User: Which surface of the target does this minibinder cover? The target is an OmpH family outer membrane protein from Phaeodactylibacter.

Target sequence: MRIRLGTFIAVAIALACAPIDNRQPPGSEDVFAVRDSIRNVLLLRLGEAKQAINRRSEMLERKAYSVGSREAKALRAEAAQLEKYYQQLNARSQVLEQDSILGQWFSQQGALEVELLEVSQALGQPF

Starting binder: SARRELLERAYPRYKALYAEAHRELRRRMEEKARRTGDPEEARRTLEQFRAVQQESLDDFRALID

Co-folded model of the target and the binder:
């Protein structure tokens, strides 16, 4: 599944989610809506990556029952690495879901992009 | 070296997401300025967003170097 980020963001559906604060500067509602749209895009990508990890891990575990013990050990080591990736992405999902409006998840976004690329490389598909 | 390569591949995706967000905010602010007749509010909002996002982009780029 591929979703172009520009097209997804240009759809205005997510822009109405930000709460209004009486003390916010003018235009802050629109800034919060755009930030919330970015958050939802990132959560979607994280969810897709976590699902892909689960599918690959299930395949590796099944295959491990049908090969010799040396090969099975290698397959289970790959599954263990994927579990580490899953926990990293899940921690990012939790931060994004809990962070309501302001800036700290923006400061973590660079690491998130690197983590998604690491998973993309491991699985051979984009997120 | 492998880490640098991953960071260099990730930067365009990160930058593109912020560029798309900036374009959408500009679109909203231009529409609001037409409705309200207040182009200065639109300008200030866009400058504030750009400044915050530029700091984030600079922080990401610093990871590459």
């Amino acid at each position: 599944m591929r979703i172009r980020l520009g097209t997804f963001i240009a759809v205005a559906i997510a822009l109405a989610c930000a709460p209004i604060d009486n003390r916010q500067p003018p235009g802050s509602e629109d800034v919060f809506a755009v930030r919330d749209s970015i958050r939802n895009v990132l959560l979607l990508r994280l969810g897709e990556a976590k699902q892909a990890i689960n599918r690959r891990s299930e395949m590796l575990e099944r295959k491990a029952y049908s090969v010799g013990s040396r090969e099975a050990k290698a397959l289970r080591a790959e599954a263990a690495q994927l579990e580490k990736y899953y926990q990293q992405l899940n921690a990012r999902s939790q931060v994004l879901e809990q962070d309501s409006i302001l800036g700290q998840w923006f400061s973590q976004q660079g690491a998130l992009e690197v983590e998604l690329l690491e998973v993309s490389q491991a699985l051979g598909q984009p997120f | 070296s492998a880490r640098r390569e991953l960071l260099e591949r990730a930067y365009p995706r990160y930058k593109a997401l912020y560029a798309e967000a900036h374009r959408e905010l500009r679109r909203r602010m231009e529409e609001k300025a037409r409705r309200t007749g207040d182009p200065e509010e639109a300008r200030r909002t866009l400058e504030q967003f750009r400044a915050v996002q530029q700091e984030s982009l600079d922080d990401f780029r610093a990871l590459i170097d």

Expert: It covers a mostly helical surface, with the target's Val31, Val34, Ile38 and Leu42 along one stretch and Phe106, Gly110, Val114 and Leu117 along another. Charged target residues, including Asp30 and Glu113, lie beside them. The binder's first helix supplies most contacts, supported by its second. All structures and binding changes here come from computational prediction, with no laboratory measurement.

User: The first trial is R9Q/Q53W. The binder's Arg9 rests against target Leu117, while its Gln53 has no lasting contact. What happens?

Expert: The modelled interface improves, so this becomes the parent sequence, the design that trials build on until another beats it. Gln9 keeps the Leu117 contact and hydrogen-bonds to target Gln121. Trp53 meets target Phe106, as do the binder's Val52 and Ser56. Either the hydrogen bond or the aromatic packing could explain the gain.

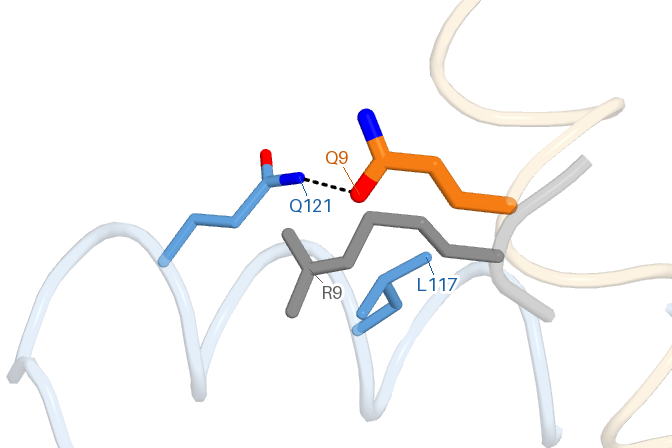
R9Q beside target Leu117 and Gln121, with the old side chain gray, the new one orange and target residues blue. Each close-up shows one of several predicted models, with close polar atoms joined by dashes; only those that persist from model to model count as bonds in the text.

User: Binder Leu25 touches target Asp30, Val31 and Val34. How does L25M fare?

Expert: It is predicted to weaken binding. Met25 reaches Asp30 and Val34 but loses Val31, so the flexible chain may fit less snugly in this setting.

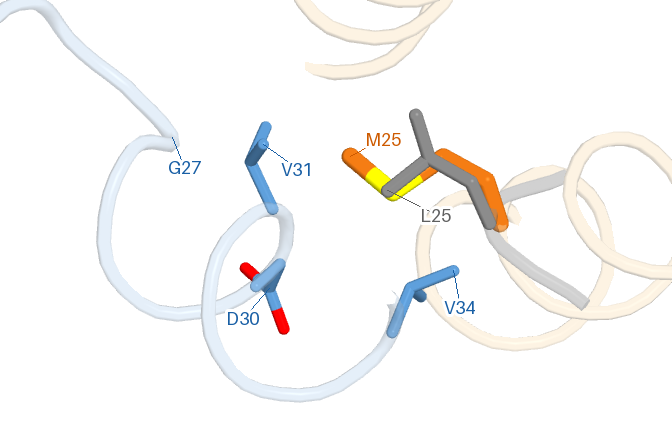
L25M with target Asp30, Val31 and Val34.

User: What about A21W/W53T? Binder Ala21 sits against target Ile38, and Trp53 against target Phe106.

Expert: The modelled interaction gets weaker. Trp21 reaches target Val34, Ile38, Trp105, Phe106 and Gln109, and Thr53 still touches Phe106, but the binder shifts. Bulk at position 21 may displace it, or threonine may cover Phe106 less well.

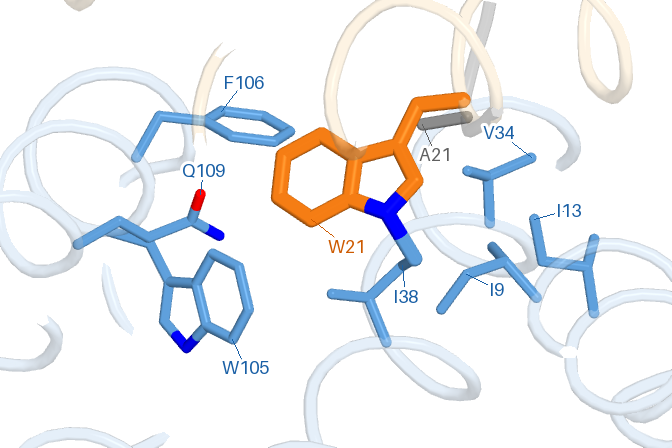
A21W near target Val34, Ile38, Trp105 and Phe106, with the old binder overlaid on the new pose.

User: In T45V/W53Q, binder Thr45 starts out grazing target Pro26, Gly27 and Val31, while Trp53 lies on target Phe106. The result?

Expert: The modelled interface deteriorates sharply. Val45 touches Gly27, Gln53 finds no stable partner, and binder Arg13 loses its salt bridge to target Glu113. Removing the aromatic packing is a plausible cause, though the replacements are not separated.

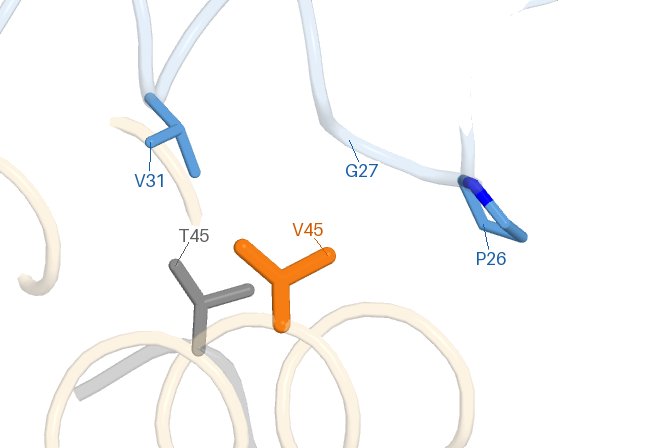
T45V beside target Pro26, Gly27 and Val31.

User: Binder Phe60 lies over target Gly110. What does F60Y do?

Expert: Predicted binding weakens. Tyr60 still covers Gly110, while binder Phe49 loses target Val31. The added hydroxyl may be awkward to bury without a hydrogen-bond partner.

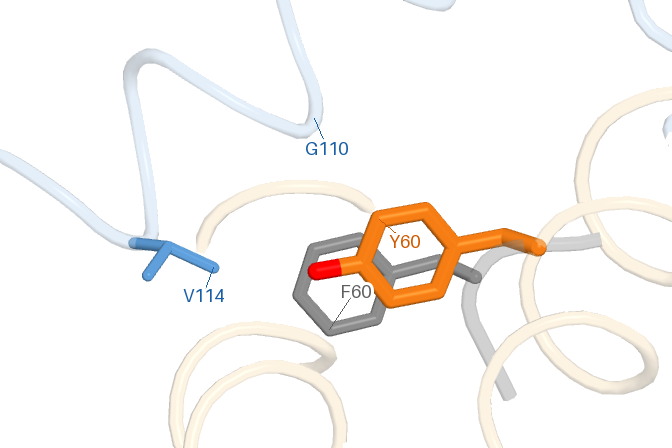
F60Y with target Gly110 and Val114.

User: And V52A, where the binder's valine touches target Phe106?

Expert: The modelled interaction gets weaker. Ala52 makes no lasting contact, and binder Phe49 again loses target Val31. Alanine is probably too short to help enclose the Phe106 ring.

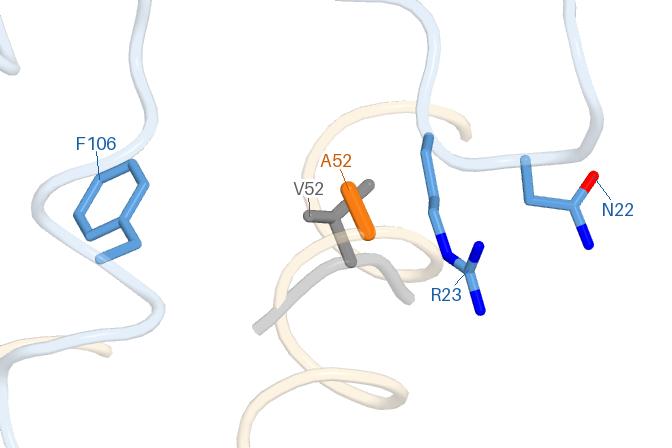
V52A with target Asn22, Arg23 and Phe106.

User: Next is Y14L/L25M. Binder Tyr14 contacts target Gln109, and Leu25 contacts target Asp30, Val31 and Val34.

Expert: This pair is predicted to strengthen binding and joins the parent sequence. Leu14 touches target Gln109 and Gly110, and Met25 retains all of Leu25's partners. Since L25M alone was unfavorable, the gain points to Y14L. Leucine may settle more easily than tyrosine into the shallow space over the glycine.

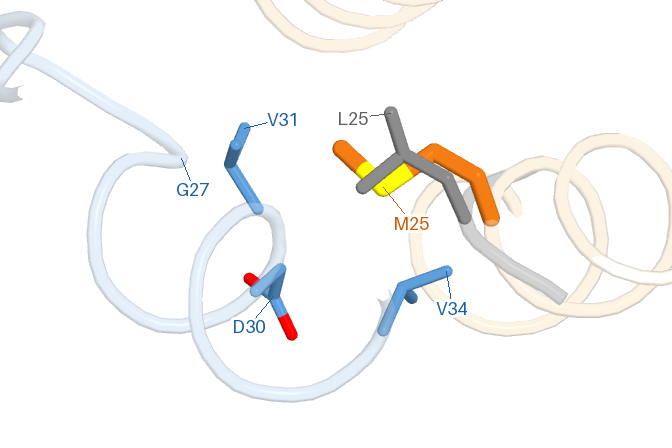
L25M among target Gly27, Asp30, Val31 and Val34.

User: Binder Ala10 sits against target Glu113 and Val114. What comes of A10K?

Expert: The modelled interface deteriorates greatly, and the binder can no longer be placed reliably. Lysine might in principle pair with Glu113, but there is probably too little room for it.

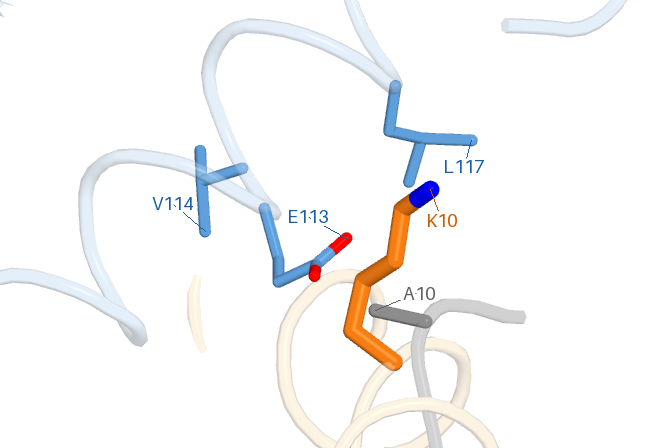
A10K with target Glu113, Val114 and Leu117.

User: Now R13I/F60L. Binder Arg13 forms a salt bridge with target Glu113, touches target Leu117 and lies near the target's like-charged Arg45. Binder Phe60 covers target Gly110.

Expert: Binding is predicted to weaken greatly, with no dependable pose to inspect. Losing the salt bridge, the aromatic ring or both may outweigh any relief from repulsion by Arg45.

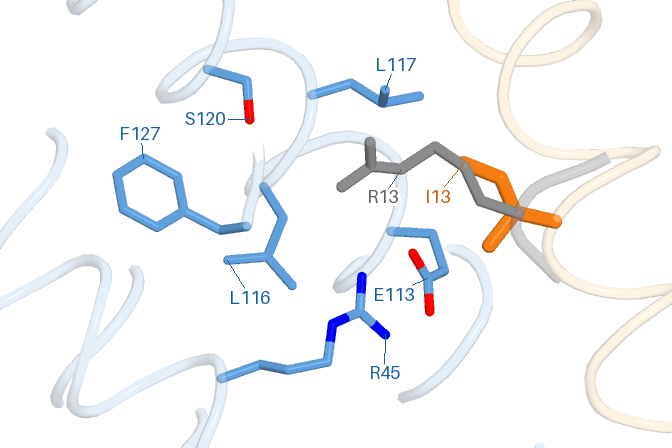
R13I with target Arg45, Glu113 and Leu117.

User: What happens with M25E, given that binder Met25 rests on target Asp30, Val31 and Val34?

Expert: The modelled interaction gets much weaker, and the binder's position becomes uncertain. Glutamate would put a negative charge against the valines and beside Asp30, which is likely costly on both counts.

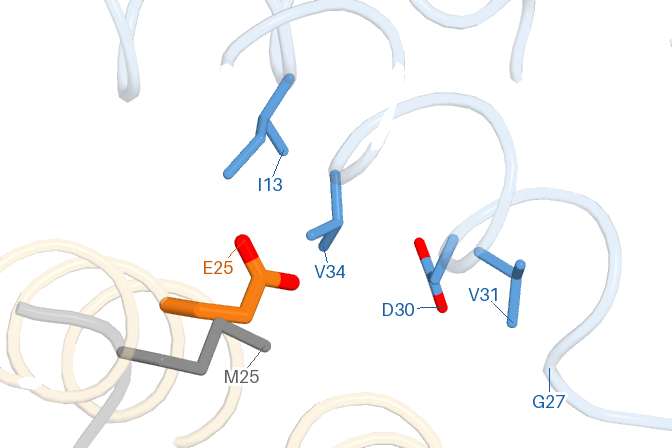
M25E near target Asp30, Val31 and Val34.

User: Consider L17V/F60M. Binder Leu17 touches target Ile38, Leu42 and Gln109, and Phe60 touches target Gly110.

Expert: The modelled interface deteriorates markedly. Val17 loses Leu42 and only brushes its neighbors, while Met60 stays on Gly110. Binder Val52 and Ser56 also lose target Phe106. Valine's shorter reach may be responsible, although the methionine could contribute.

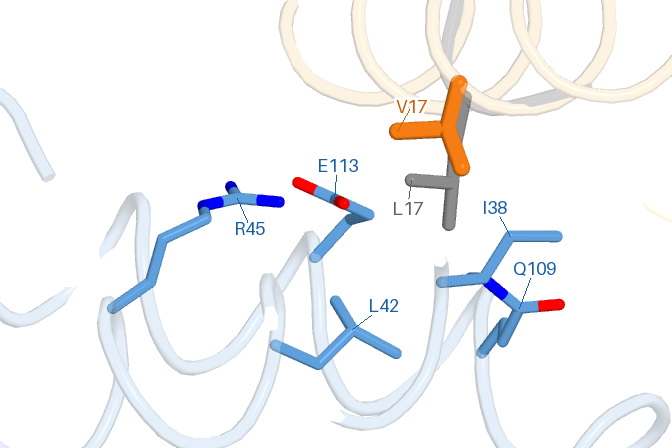
L17V with target Ile38, Leu42 and Gln109.

User: How about A10T, replacing the binder alanine that faces target Glu113 and Val114?

Expert: It is predicted to weaken binding substantially, and no reliable arrangement emerges. With both lysine and the much smaller threonine disfavored, the helices probably approach too closely here for much more than a methyl group.

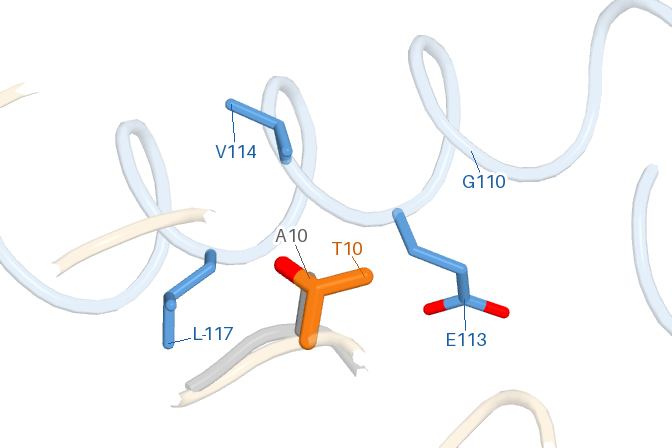
A10T with target Gly110, Glu113 and Val114.

User: In L14F/Y18S, binder Leu14 starts on target Gln109 and Gly110, and binder Tyr18 on Gln109. How does it compare?

Expert: The modelled interaction gets weaker. Phe14 keeps the leucine's partners, but Ser18 has no persistent contact, and binder Ser56 loses target Phe106. Either crowding at position 14 or lost packing at 18 could account for it.

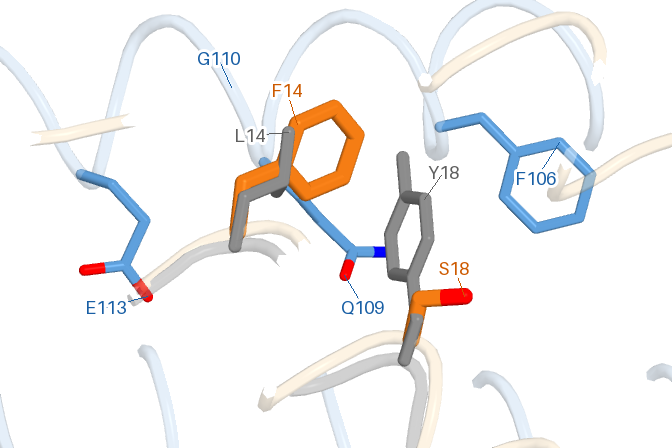
L14F/Y18S with target Phe106, Gln109 and Gly110.

User: And L14Y/Q48E? Binder Leu14 touches target Gln109 and Gly110, whereas binder Gln48 has no regular partner.

Expert: Predicted binding weakens sharply. Tyr14 keeps Gln109 but loses Gly110, and Glu48 stays out of steady contact. This fits the earlier preference for leucine, though extra negative charge near an acidic target surface may also matter.

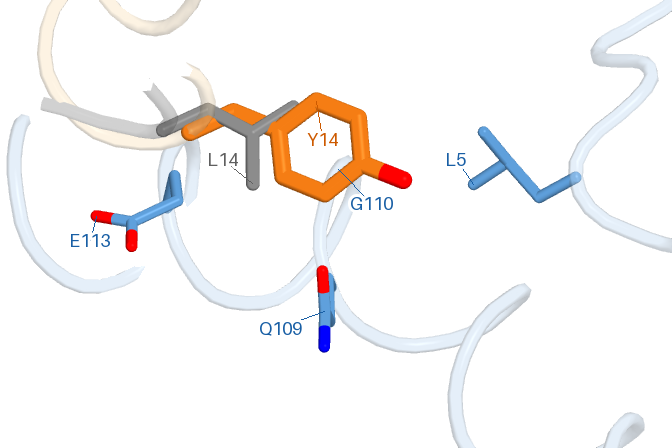
L14Y with target Gln109, Gly110 and Glu113.

User: Binder Glu24 lies against target Val34. What does E24L do?

Expert: The modelled interface improves, and Leu24 enters the parent sequence. It touches the same Val34, so the gain probably comes from better-matched chemistry: a nonpolar side chain can cover valine without the cost of stripping water from a charge.

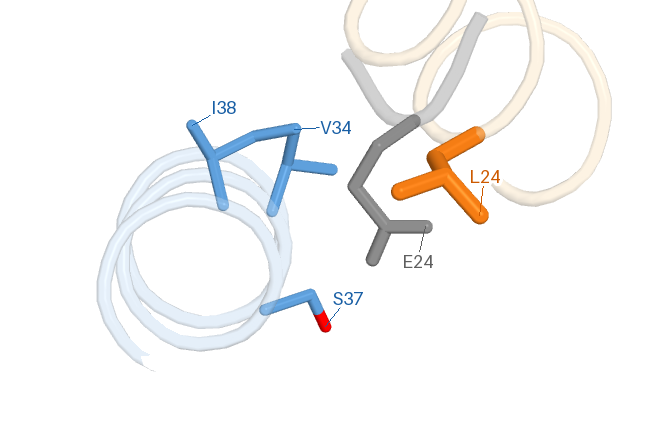
E24L with target Val34, Ser37 and Ile38.

User: Next is L14Y/R28M. Binder Leu14 now contacts target Gln109, Gly110 and Glu113, and binder Arg28 forms a salt bridge with target Asp30.

Expert: The modelled interaction gets far weaker, leaving no trustworthy pose. Methionine cannot form that salt bridge, but tyrosine at position 14 is already suspect, so the cost of losing Arg28 is unclear.

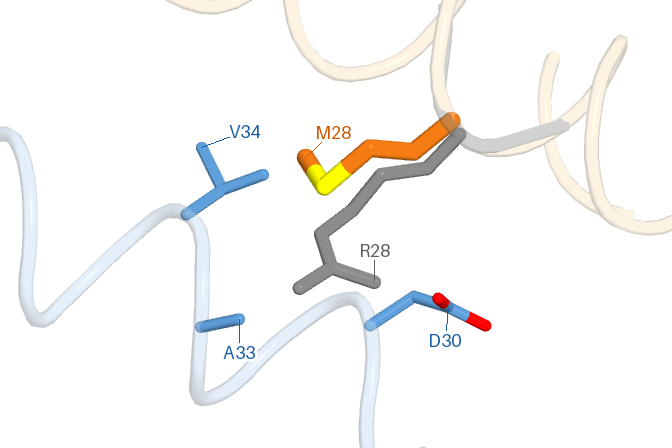
R28M near target Asp30, Ala33 and Val34, with the variant overlaid on the earlier design's pose.

User: What about L6G/F60S? Binder Leu6 rests on target Leu117 and Glu118, and Phe60 on target Gly110 and Val114.

Expert: The modelled interface deteriorates severely. The binder shifts, Gly6 only grazes Val114, and Ser60 has no lasting contact. Both replacements remove hydrophobic surface, a likely cause, and glycine may also loosen the helix.

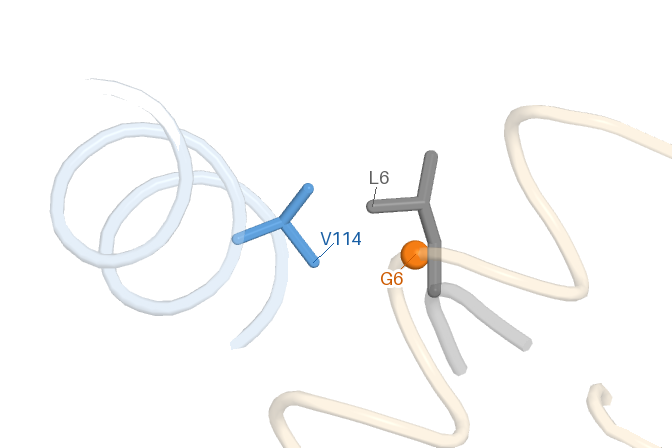
L6G near target Val114, with the old binder overlaid on the new pose.

User: For M25S/M29V, binder Met25 starts against target Asp30, Val31 and Val34, and binder Met29 against Asp30. What follows?

Expert: The pair is predicted to weaken binding greatly. Val29 keeps Asp30, but Ser25 merely brushes Val34, and the binder moves, taking its Leu24 off Val34. Serine is probably too small and polar for this patch, though Val29 may share the blame.

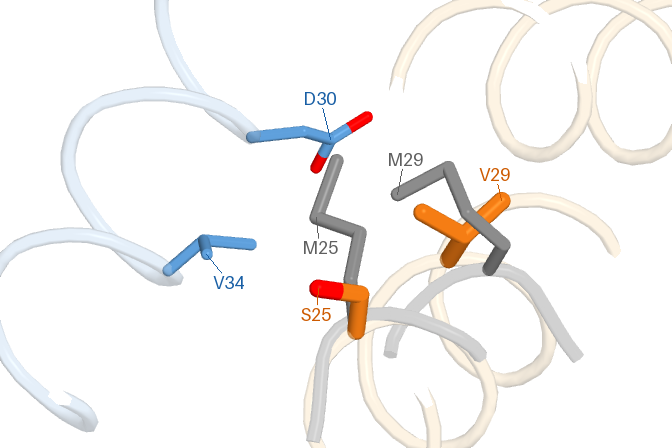
M25S/M29V near target Asp30 and Val34, with the old binder overlaid on the new pose.

User: Binder Thr45 has no stable target contact in the parent sequence. What does T45A change?

Expert: The modelled interaction stays about the same, so the replacement is not kept. Ala45 touches target Pro26, apparently to little effect.

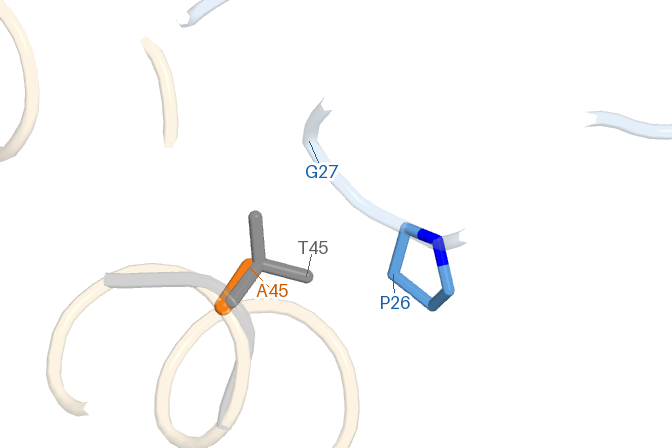
T45A near target Pro26 and Gly27, with the old binder overlaid on the new pose.

User: Which design comes out best overall?

Expert: The one carrying R9Q/Y14L/E24L/L25M/Q53W. Its interface is confidently modelled, and its predicted binding is much stronger than the starting design's.

Final binder: SARRELLEQAYPRLKALYAEAHRLMRRRMEEKARRTGDPEEARRTLEQFRAVWQESLDDFRALID

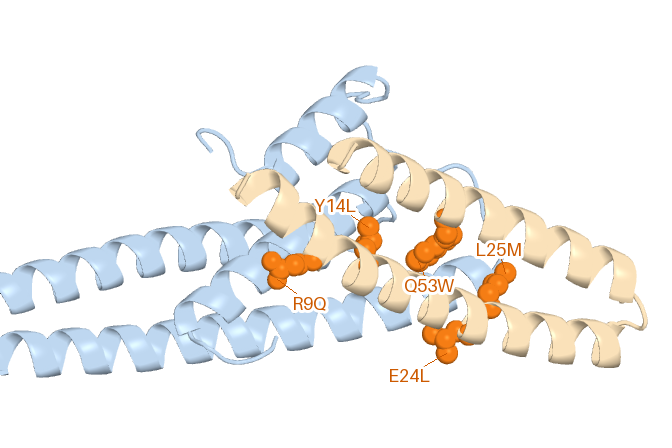
The final complex, with the target pale blue, the binder pale orange and side chains that differ from the start as orange spheres.

User: So what does this target want from a binder?

Expert: The predictions favor a first helix with nonpolar side chains sized to the surface. That means a small Ala10 against target Glu113 and Val114, Leu14 over target Gly110, and Leu17 reaching target Ile38 and Leu42. Binder Leu24 and Met25 cover the patch around target Val34, though methionine is not shown to beat leucine at 25. On the second helix, they favor Val52 and Trp53 around target Phe106, and Phe60 over target Gly110 and Val114.

The favored design also keeps Leu6 on target Leu117 and pairs its polar groups: Gln9 with target Gln121, Arg13 with target Glu113, and Arg28 and Lys32 with target Asp30. Their individual contributions are unresolved, as are those of binder Leu17 and Trp53.

The predictions argue against enlarging binder Ala10, placing glutamate at 24 or 25, shortening Val52, or using tyrosine at 14 or 60. Paired replacements also suggest, less firmly, avoiding bulk at 21 and smaller side chains at 6, 17, 25 and 53.